# Reading mutations in a nanobody against a phosphoribosyltransferase

The target is a phosphoribosyltransferase from a Micrarchaeota archaeon.

Target sequence: MKLLSISWADNAKLCEGLASTISSSGFRPDMIVGISRGGLVPARILSDILGVRELFTIRVSFYTGVGKTATAPKIVQPLVERLEGKRVLLVDDVSDTGKSLIVAKEHLENMGAREVKVATLHFKPHSKFRPDFFVSKTDAWLVYPWEKHESAKELGKKVSEL

Starting nanobody sequence: EVQLVESGGGLVKPGGSLRLSCAASGFRLEYWVMFWFRQAPGKEREFVSAIKPSWIILYADSVKGRFTISRDNAKNSLYLQMNSLRAEDTAVYYCVTKNPGDPDLRMYWGQGTLVTVSS

Folding the sequences together gives this model.
Amino acid sequence: MKLLSISWADNAKLCEGLASTISSSGFRPDMIVGISRGGLVPARILSDILGVRELFTIRVSFYTGVGKTATAPKIVQPLVERLEGKRVLLVDDVSDTGKSLIVAKEHLENMGAREVKVATLHFKPHSKFRPDFFVSKTDAWLVYPWEKHESAKELGKKVSEL
Amino acid sequence: EVQLVESGGGLVKPGGSLRLSCAASGFRLEYWVMFWFRQAPGKEREFVSAIKPSWIILYADSVKGRFTISRDNAKNSLYLQMNSLRAEDTAVYYCVTKNPGDPDLRMYWGQGTLVTVSS
């Protein structure tokens, strides 16, 4: 397994590629929903490229306590917009375990969305959820440009090494 | 309460092998990010290896090819197989964990186990 550090320039290219994939599919979303935090930057960039001004966020959190058998993701900051009849593009940075994407997609469907399609920059081989759109499949340890400081602390590295 | 208890440290000659264990309690380690760190005398703590819930593994360059991280979900335990040990591998080795969903990004540390590589 390798560390893959993504520069801001690389991220821009990934988002252009993702937008091209979405456009080529013929999917024309009415709104974009980013999953906080990893989806925020890609969602903002896709809003620009795809010309979708309706941009919102939801937040999914995991809870694990003593005596629990599994971590269960929950919507902790839901969307308050009406979604009936809407075609929604749900955006995150990577489909890693896939658990947050499953919960977020179900939440949007339960709020009445006509269609929910999922876009990520990367897709991991062991993920439980394959996005409708993604740029590349990888098993690398990803470090996106917006998380370099957190990753540096986590890995015991200087930010300059990422 | 999150607890991590390391074991398996000891004295070994250069070129030898050791297997470290970390017994985890208070959480299911298969859903958290698990790490090994080490701290040599007089030096800062340094990253050794990590494994994500998604089975993505990372090694420090200094140990790649010699050390292998693994986990046993049934035993809720993390392991570090250390082969071809060198004098510079002498350190206290720490089992460390992080809940990827924790907004505080809190990392929990074990007490450590000493590995001494000496002639």

All structures and binding outcomes here are computed, not measured.

## 1. R28S/A50M

Is binding gained or reduced with the nanobody mutations R28S/A50M? Reduced, by prediction, so the starting design remains the incumbent, the best so far. Its R28 in CDR1 rests against target T69, and its A50 in CDR2 against target W141. The candidate cannot be placed reliably. Methionine may crowd W141, or serine may fall short of T69, but the pair does not separate these possibilities.

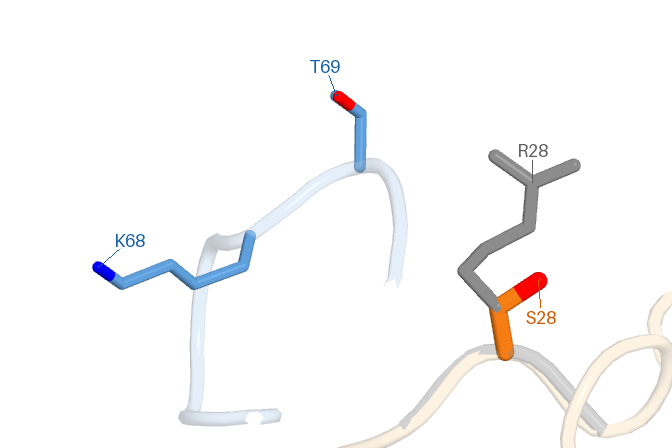
R28S overlaid on the earlier pose near target K68 and T69, with the old side chain gray, the new one orange and target residues blue. Only one of the repeated predictions is pictured each time, with dashes for its possible hydrogen bonds; only those that persist from model to model count as bonds in the text.

## 2. L105V

Is L105V favourable or unfavourable for binding? Neither; it looks neutral in the model, and leucine stays. Both side chains at this CDR3 position lie against target E150, so leucine's extra carbon seems to add little.

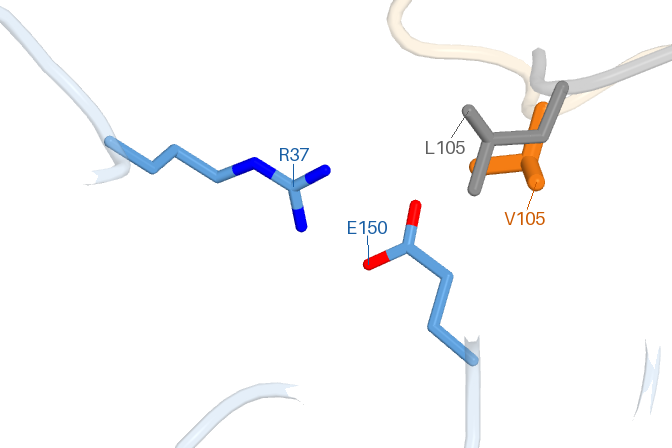
L105V beside target R37 and E150.

## 3. Y31F/G101S

What's the binding verdict on Y31F/G101S? No real change is predicted. In CDR1, phenylalanine keeps tyrosine's contacts with target T71 and K99. In CDR3, glycine only grazes target S61, whereas serine sits against it and hydrogen-bonds to the backbone of target F62. That bond may merely replace one with water. Neither mutation is kept.

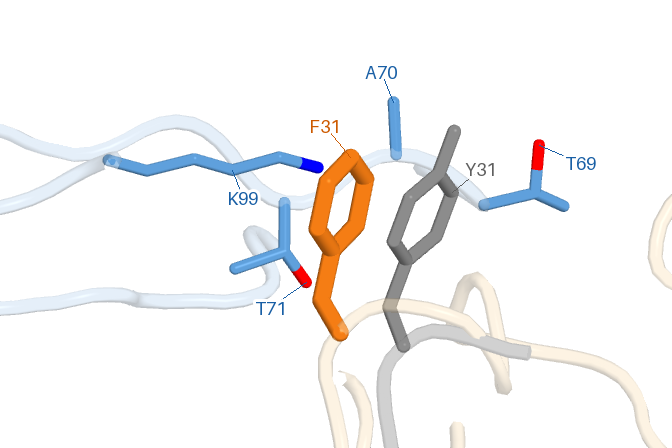
Y31F near target T69, A70, T71 and K99.

## 4. G101Y

How does the G101Y candidate bind compared with the incumbent? It is expected to bind about equally well, so glycine stays. The new ring reaches target F62 and S100, showing that added contact need not bring a predicted gain.

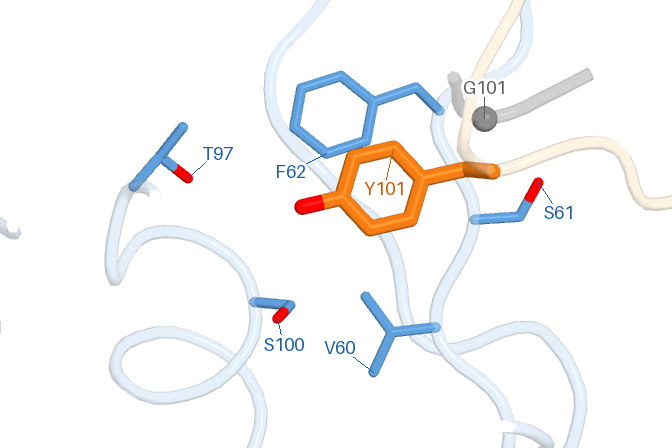
G101Y with target S61, F62 and S100.

## 5. Y31F

For binding, is Y31F alone an upgrade or a downgrade? Neither; the model sees a sideways move, and the incumbent stands. Phenylalanine still meets target T71, though here it loses target K99. Tyrosine's hydroxyl appears to contribute little.

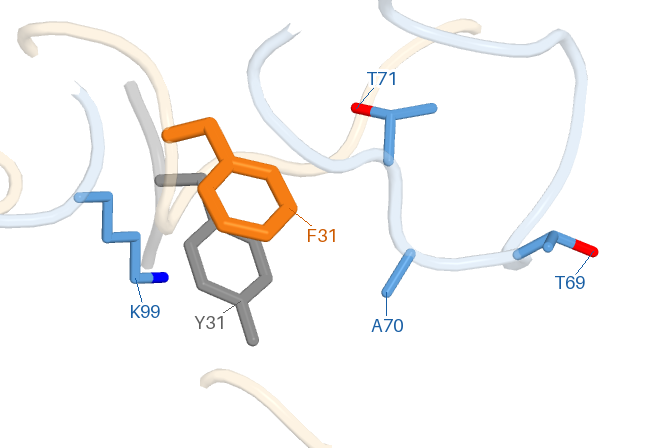
Y31F beside target T71 and K99.

## 6. V33R

Does V33R compromise recognition of the target? No, predicted recognition improves, and this candidate becomes the incumbent. Valine in CDR1 only brushes target W141, while arginine lies along target E154 and forms a salt bridge with it. Nanobody K98 already pairs with that glutamate, and a second long, positive side chain probably secures it further.

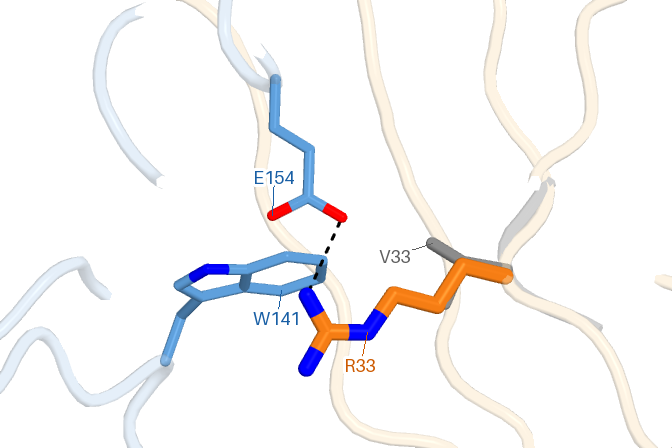
V33R with target W141 and E154.

## 7. F35D/K52R

Is binding gained or reduced with F35D/K52R? Sharply reduced, the model predicts, and the pair is dropped. Nanobody F35 in CDR1 leans on target E154, while K52 in CDR2 forms a salt bridge with target D96 and lies against target W141. The candidate has no dependable placement. Aspartate could repel E154, and arginine's broader tip may not fit where lysine does.

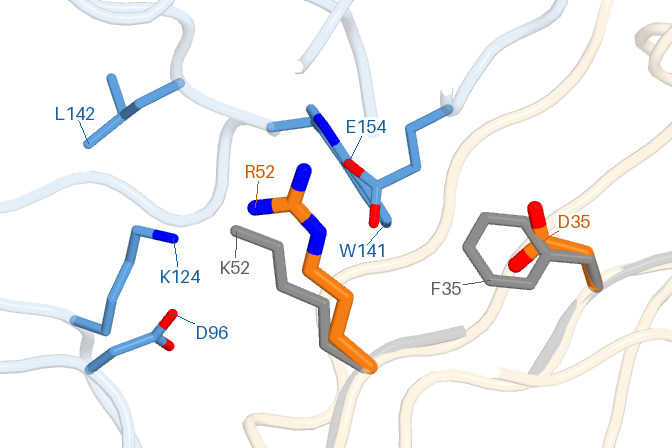
F35D/K52R overlaid on the earlier pose, with target D96, K124, W141 and E154.

## 8. S54Q

Is S54Q favourable or unfavourable for binding? Strongly unfavourable, as computed. Serine in CDR2 sits against target D96 and hydrogen-bonds to it, and with glutamine the bound arrangement becomes uncertain. Glutamine can also donate hydrogen bonds, but is probably too long for this spot.

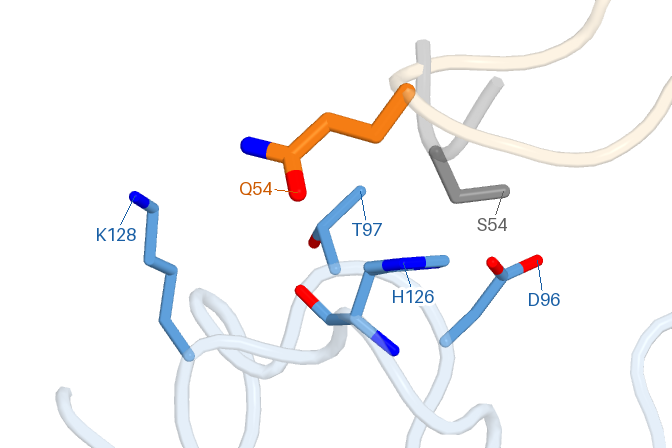
S54Q near target D96, T97, H126 and K128.

## 9. G101R

What's the binding verdict on G101R? Unfavourable: weaker binding is predicted. Glycine skims target S61, F62 and Y63, whereas arginine presses against F62 and hydrogen-bonds to target S100. These contacts do not explain the loss. Since tyrosine is tolerated here, charge or flexibility is a likelier cause than bulk alone.

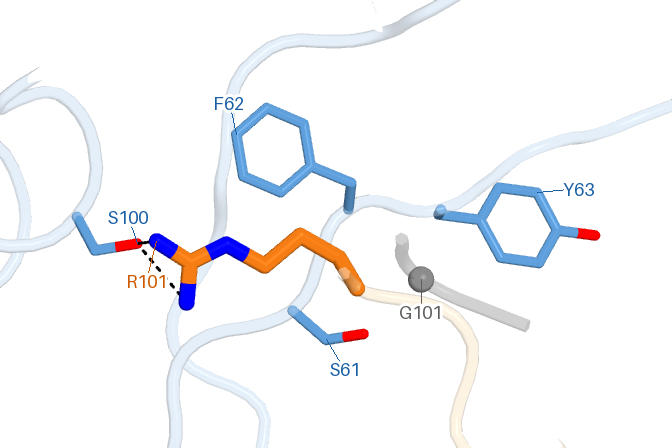
G101R among target S61, F62, Y63 and S100.

## 10. I56Y

How does the I56Y candidate bind compared with the incumbent? Far more weakly, according to the prediction. Isoleucine in CDR2 nestles among target M1, K124, D139 and W141. With tyrosine the model finds no convincing complex, suggesting that this space cannot take a large, rigid ring.

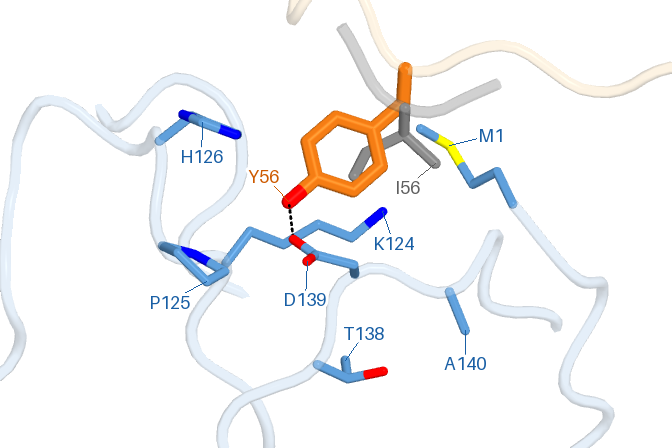
I56Y near target M1, K124, H126 and D139.

## 11. S54T

For binding, is S54T an upgrade or a downgrade? A predicted downgrade, so serine stays. Threonine keeps the hydrogen bond to target D96 and adds contact with target T97, so no lost interaction accounts for the result. Its extra methyl group may strain a tight fit, consistent with the larger penalty for glutamine.

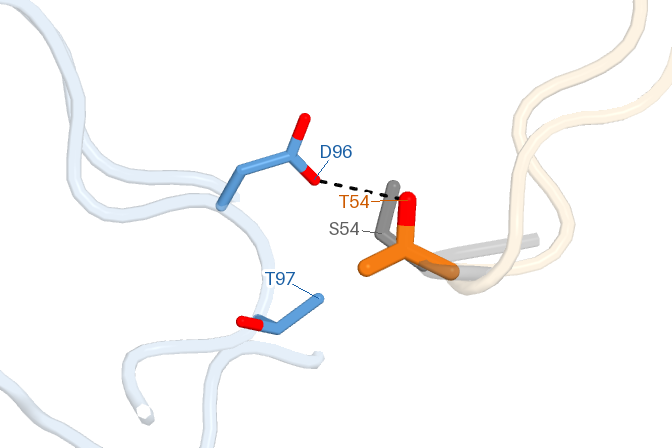
S54T beside target D96 and T97.

## 12. K52F/G101M

Does K52F/G101M compromise recognition of the target? Yes, severely in the model, which cannot settle on a placement. Phenylalanine cannot replace lysine's salt bridge to target D96, while methionine replaces a glycine that hardly engages the target. Both candidates that alter nanobody K52 fare very poorly, which points to that lysine, although each carries a second mutation.

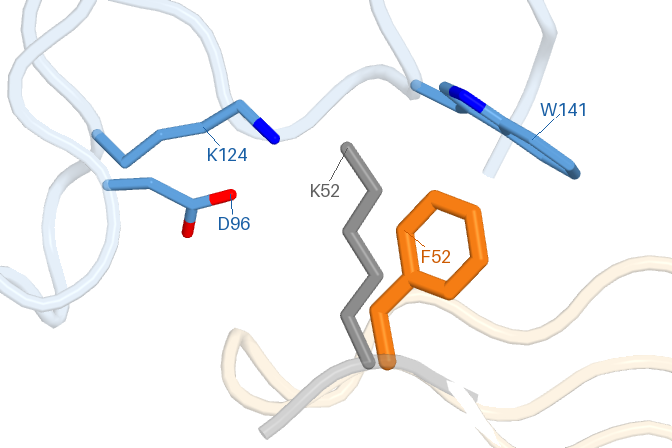
K52F with target D96, K124 and W141.

## 13. Y31D/I56T

Is binding gained or reduced with Y31D/I56T? Gained, by a large predicted margin, and both mutations join V33R in the incumbent. Where tyrosine simply rests on target T71, aspartate also hydrogen-bonds to its backbone and forms a salt bridge with target K99.

Threonine gives up isoleucine's contact with target M1, keeps target W141, and turns plain packing against target K124 and D139 into hydrogen bonds. Nanobody R28 also gains contact with target A70. Both mutations seem to give polar target groups better partners, and neither can claim the gain alone.

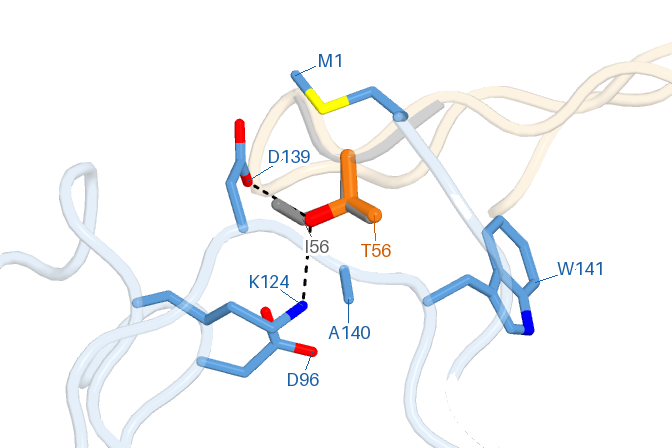
I56T among target M1, K124, D139 and W141.

## 14. D31G

Is D31G favourable or unfavourable for binding? Unfavourable, the model says, so aspartate stays. Glycine makes no lasting contact, forfeiting the links to target T71 and K99, and nanobody T56 also loses its hydrogen bond to target D139. The aspartate therefore appears to contribute interactions of its own and may help steady the wider interface.

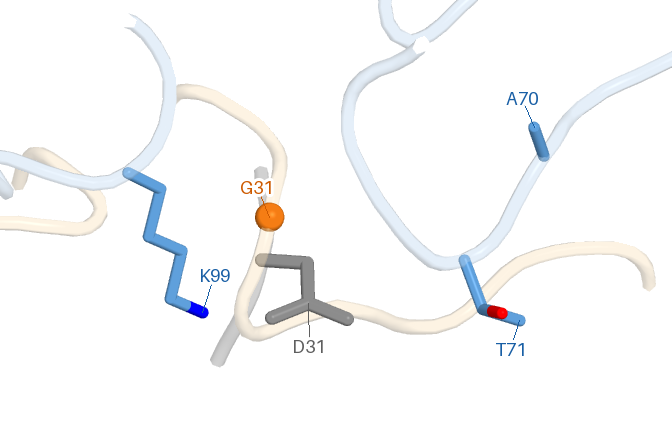
D31G near target A70, T71 and K99.

## 15. L105H

What's the binding verdict on L105H? Favourable: stronger binding is predicted, and the incumbent takes up the mutation. Leucine lies against target E150, while histidine only brushes it and target R37, so the contacts do not explain the gain. Given that valine is neutral here, a more polar side chain may simply suit these charged surroundings.

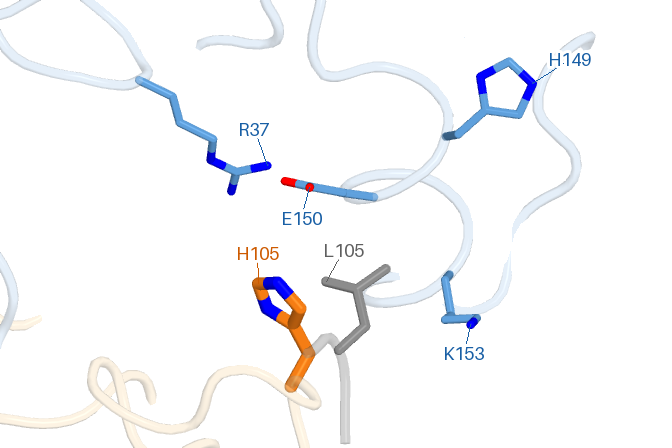
L105H with target R37, H149, E150 and K153.

## 16. F35K/A50F

How does the F35K/A50F candidate bind compared with the incumbent? It is expected to bind much more weakly, and its position on the target is unresolved. Lysine might seem a natural partner for target E154, but it removes the ring that rests there. Phenylalanine, meanwhile, may overfill alanine's place against target W141. Either could be responsible.

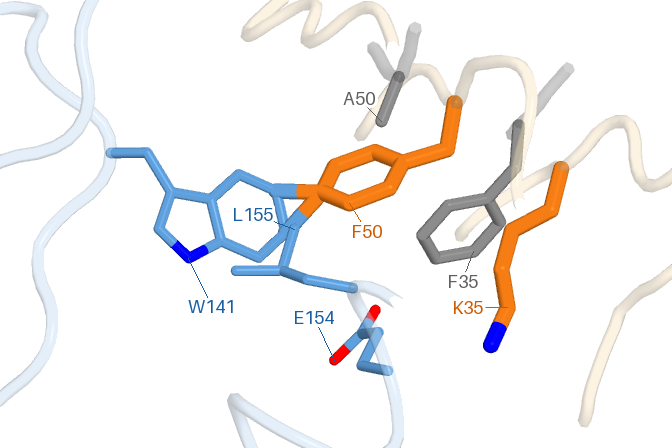
F35K/A50F overlaid on the earlier pose, with target W141, E154 and L155.

## 17. F27Y

For binding, is F27Y an upgrade or a downgrade? A downgrade, as modelled. Either ring in CDR1 scarcely reaches target T69. Elsewhere, nanobody P100 loses contact with target F62, and nanobody R28 no longer sits near the like-charged target K99. The latter should be a relief, so the cause is unclear, though the hydroxyl may shift the loops.

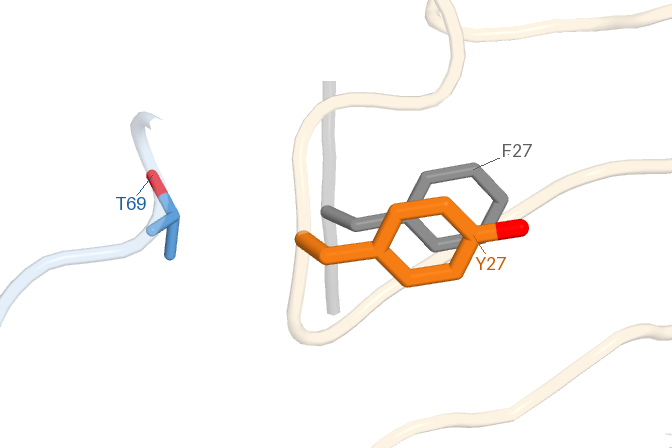
F27Y beside target T69.

## 18. D31Y/W55G

Does D31Y/W55G compromise recognition of the target? Yes, predicted recognition suffers greatly, and the incumbent stands. Tyrosine only grazes target T71 and K99, losing aspartate's hydrogen bond and salt bridge. In CDR2, glycine removes the tryptophan that lies against target H126. Nanobody R28 also loses its backbone hydrogen bond to target T69 and its contact with target A70. The share due to W55G is not isolated.

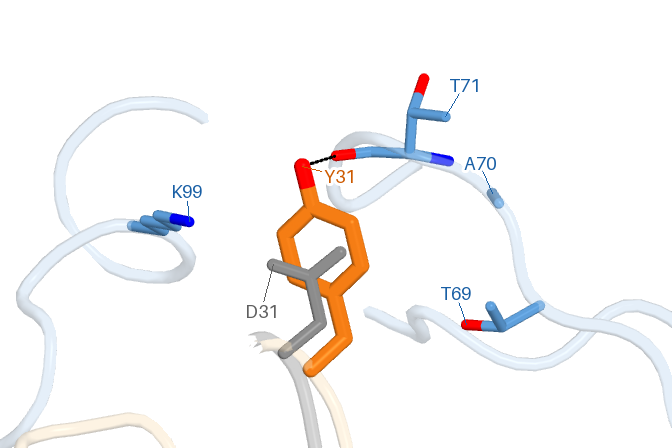
D31Y near target T69, A70, T71 and K99.

## What the target wants from a binder

The best design overall carries Y31D/V33R/I56T/L105H. It has a confidently modelled interface and is predicted to bind far better than the start.

Final nanobody sequence: EVQLVESGGGLVKPGGSLRLSCAASGFRLEDWRMFWFRQAPGKEREFVSAIKPSWTILYADSVKGRFTISRDNAKNSLYLQMNSLRAEDTAVYYCVTKNPGDPDHRMYWGQGTLVTVSS

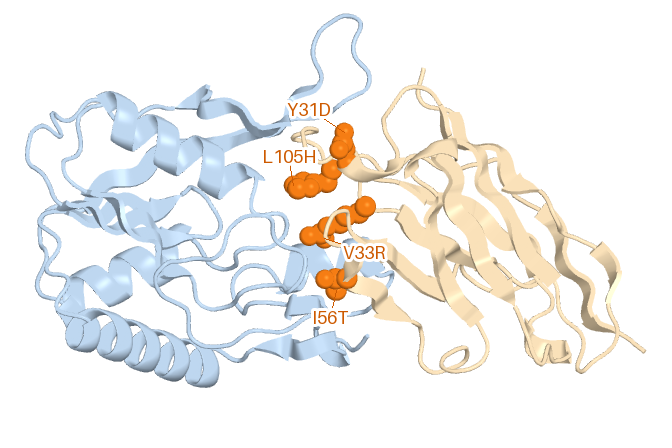
The final complex, with the target pale blue, the nanobody pale orange and side chains that differ from the start as orange spheres.

The predictions favour matched charges: nanobody D31 for target K99, K52 for target D96, and R33 with K98 for target E154. They also favour small hydroxyl side chains in CDR2, with S54 bonding to target D96 and T56 to target K124 and D139. At nanobody position 105, histidine is preferred to leucine, for uncertain reasons.

Nonpolar contacts surround these pairs. Nanobody A50 and L58 meet target W141, F35 meets target E154, W55 meets target H126, and framework F37 and F47 meet target L155, although no single mutation tests these nanobody residues.

The predictions argue against enlarging nanobody S54, placing tyrosine at 27 or 56, putting arginine at 101 or giving up D31. Paired mutations also counsel caution about replacing F35, A50, K52 or W55. Overall, they favour side chains that match their neighbours in size and polarity over those that merely touch more of the target.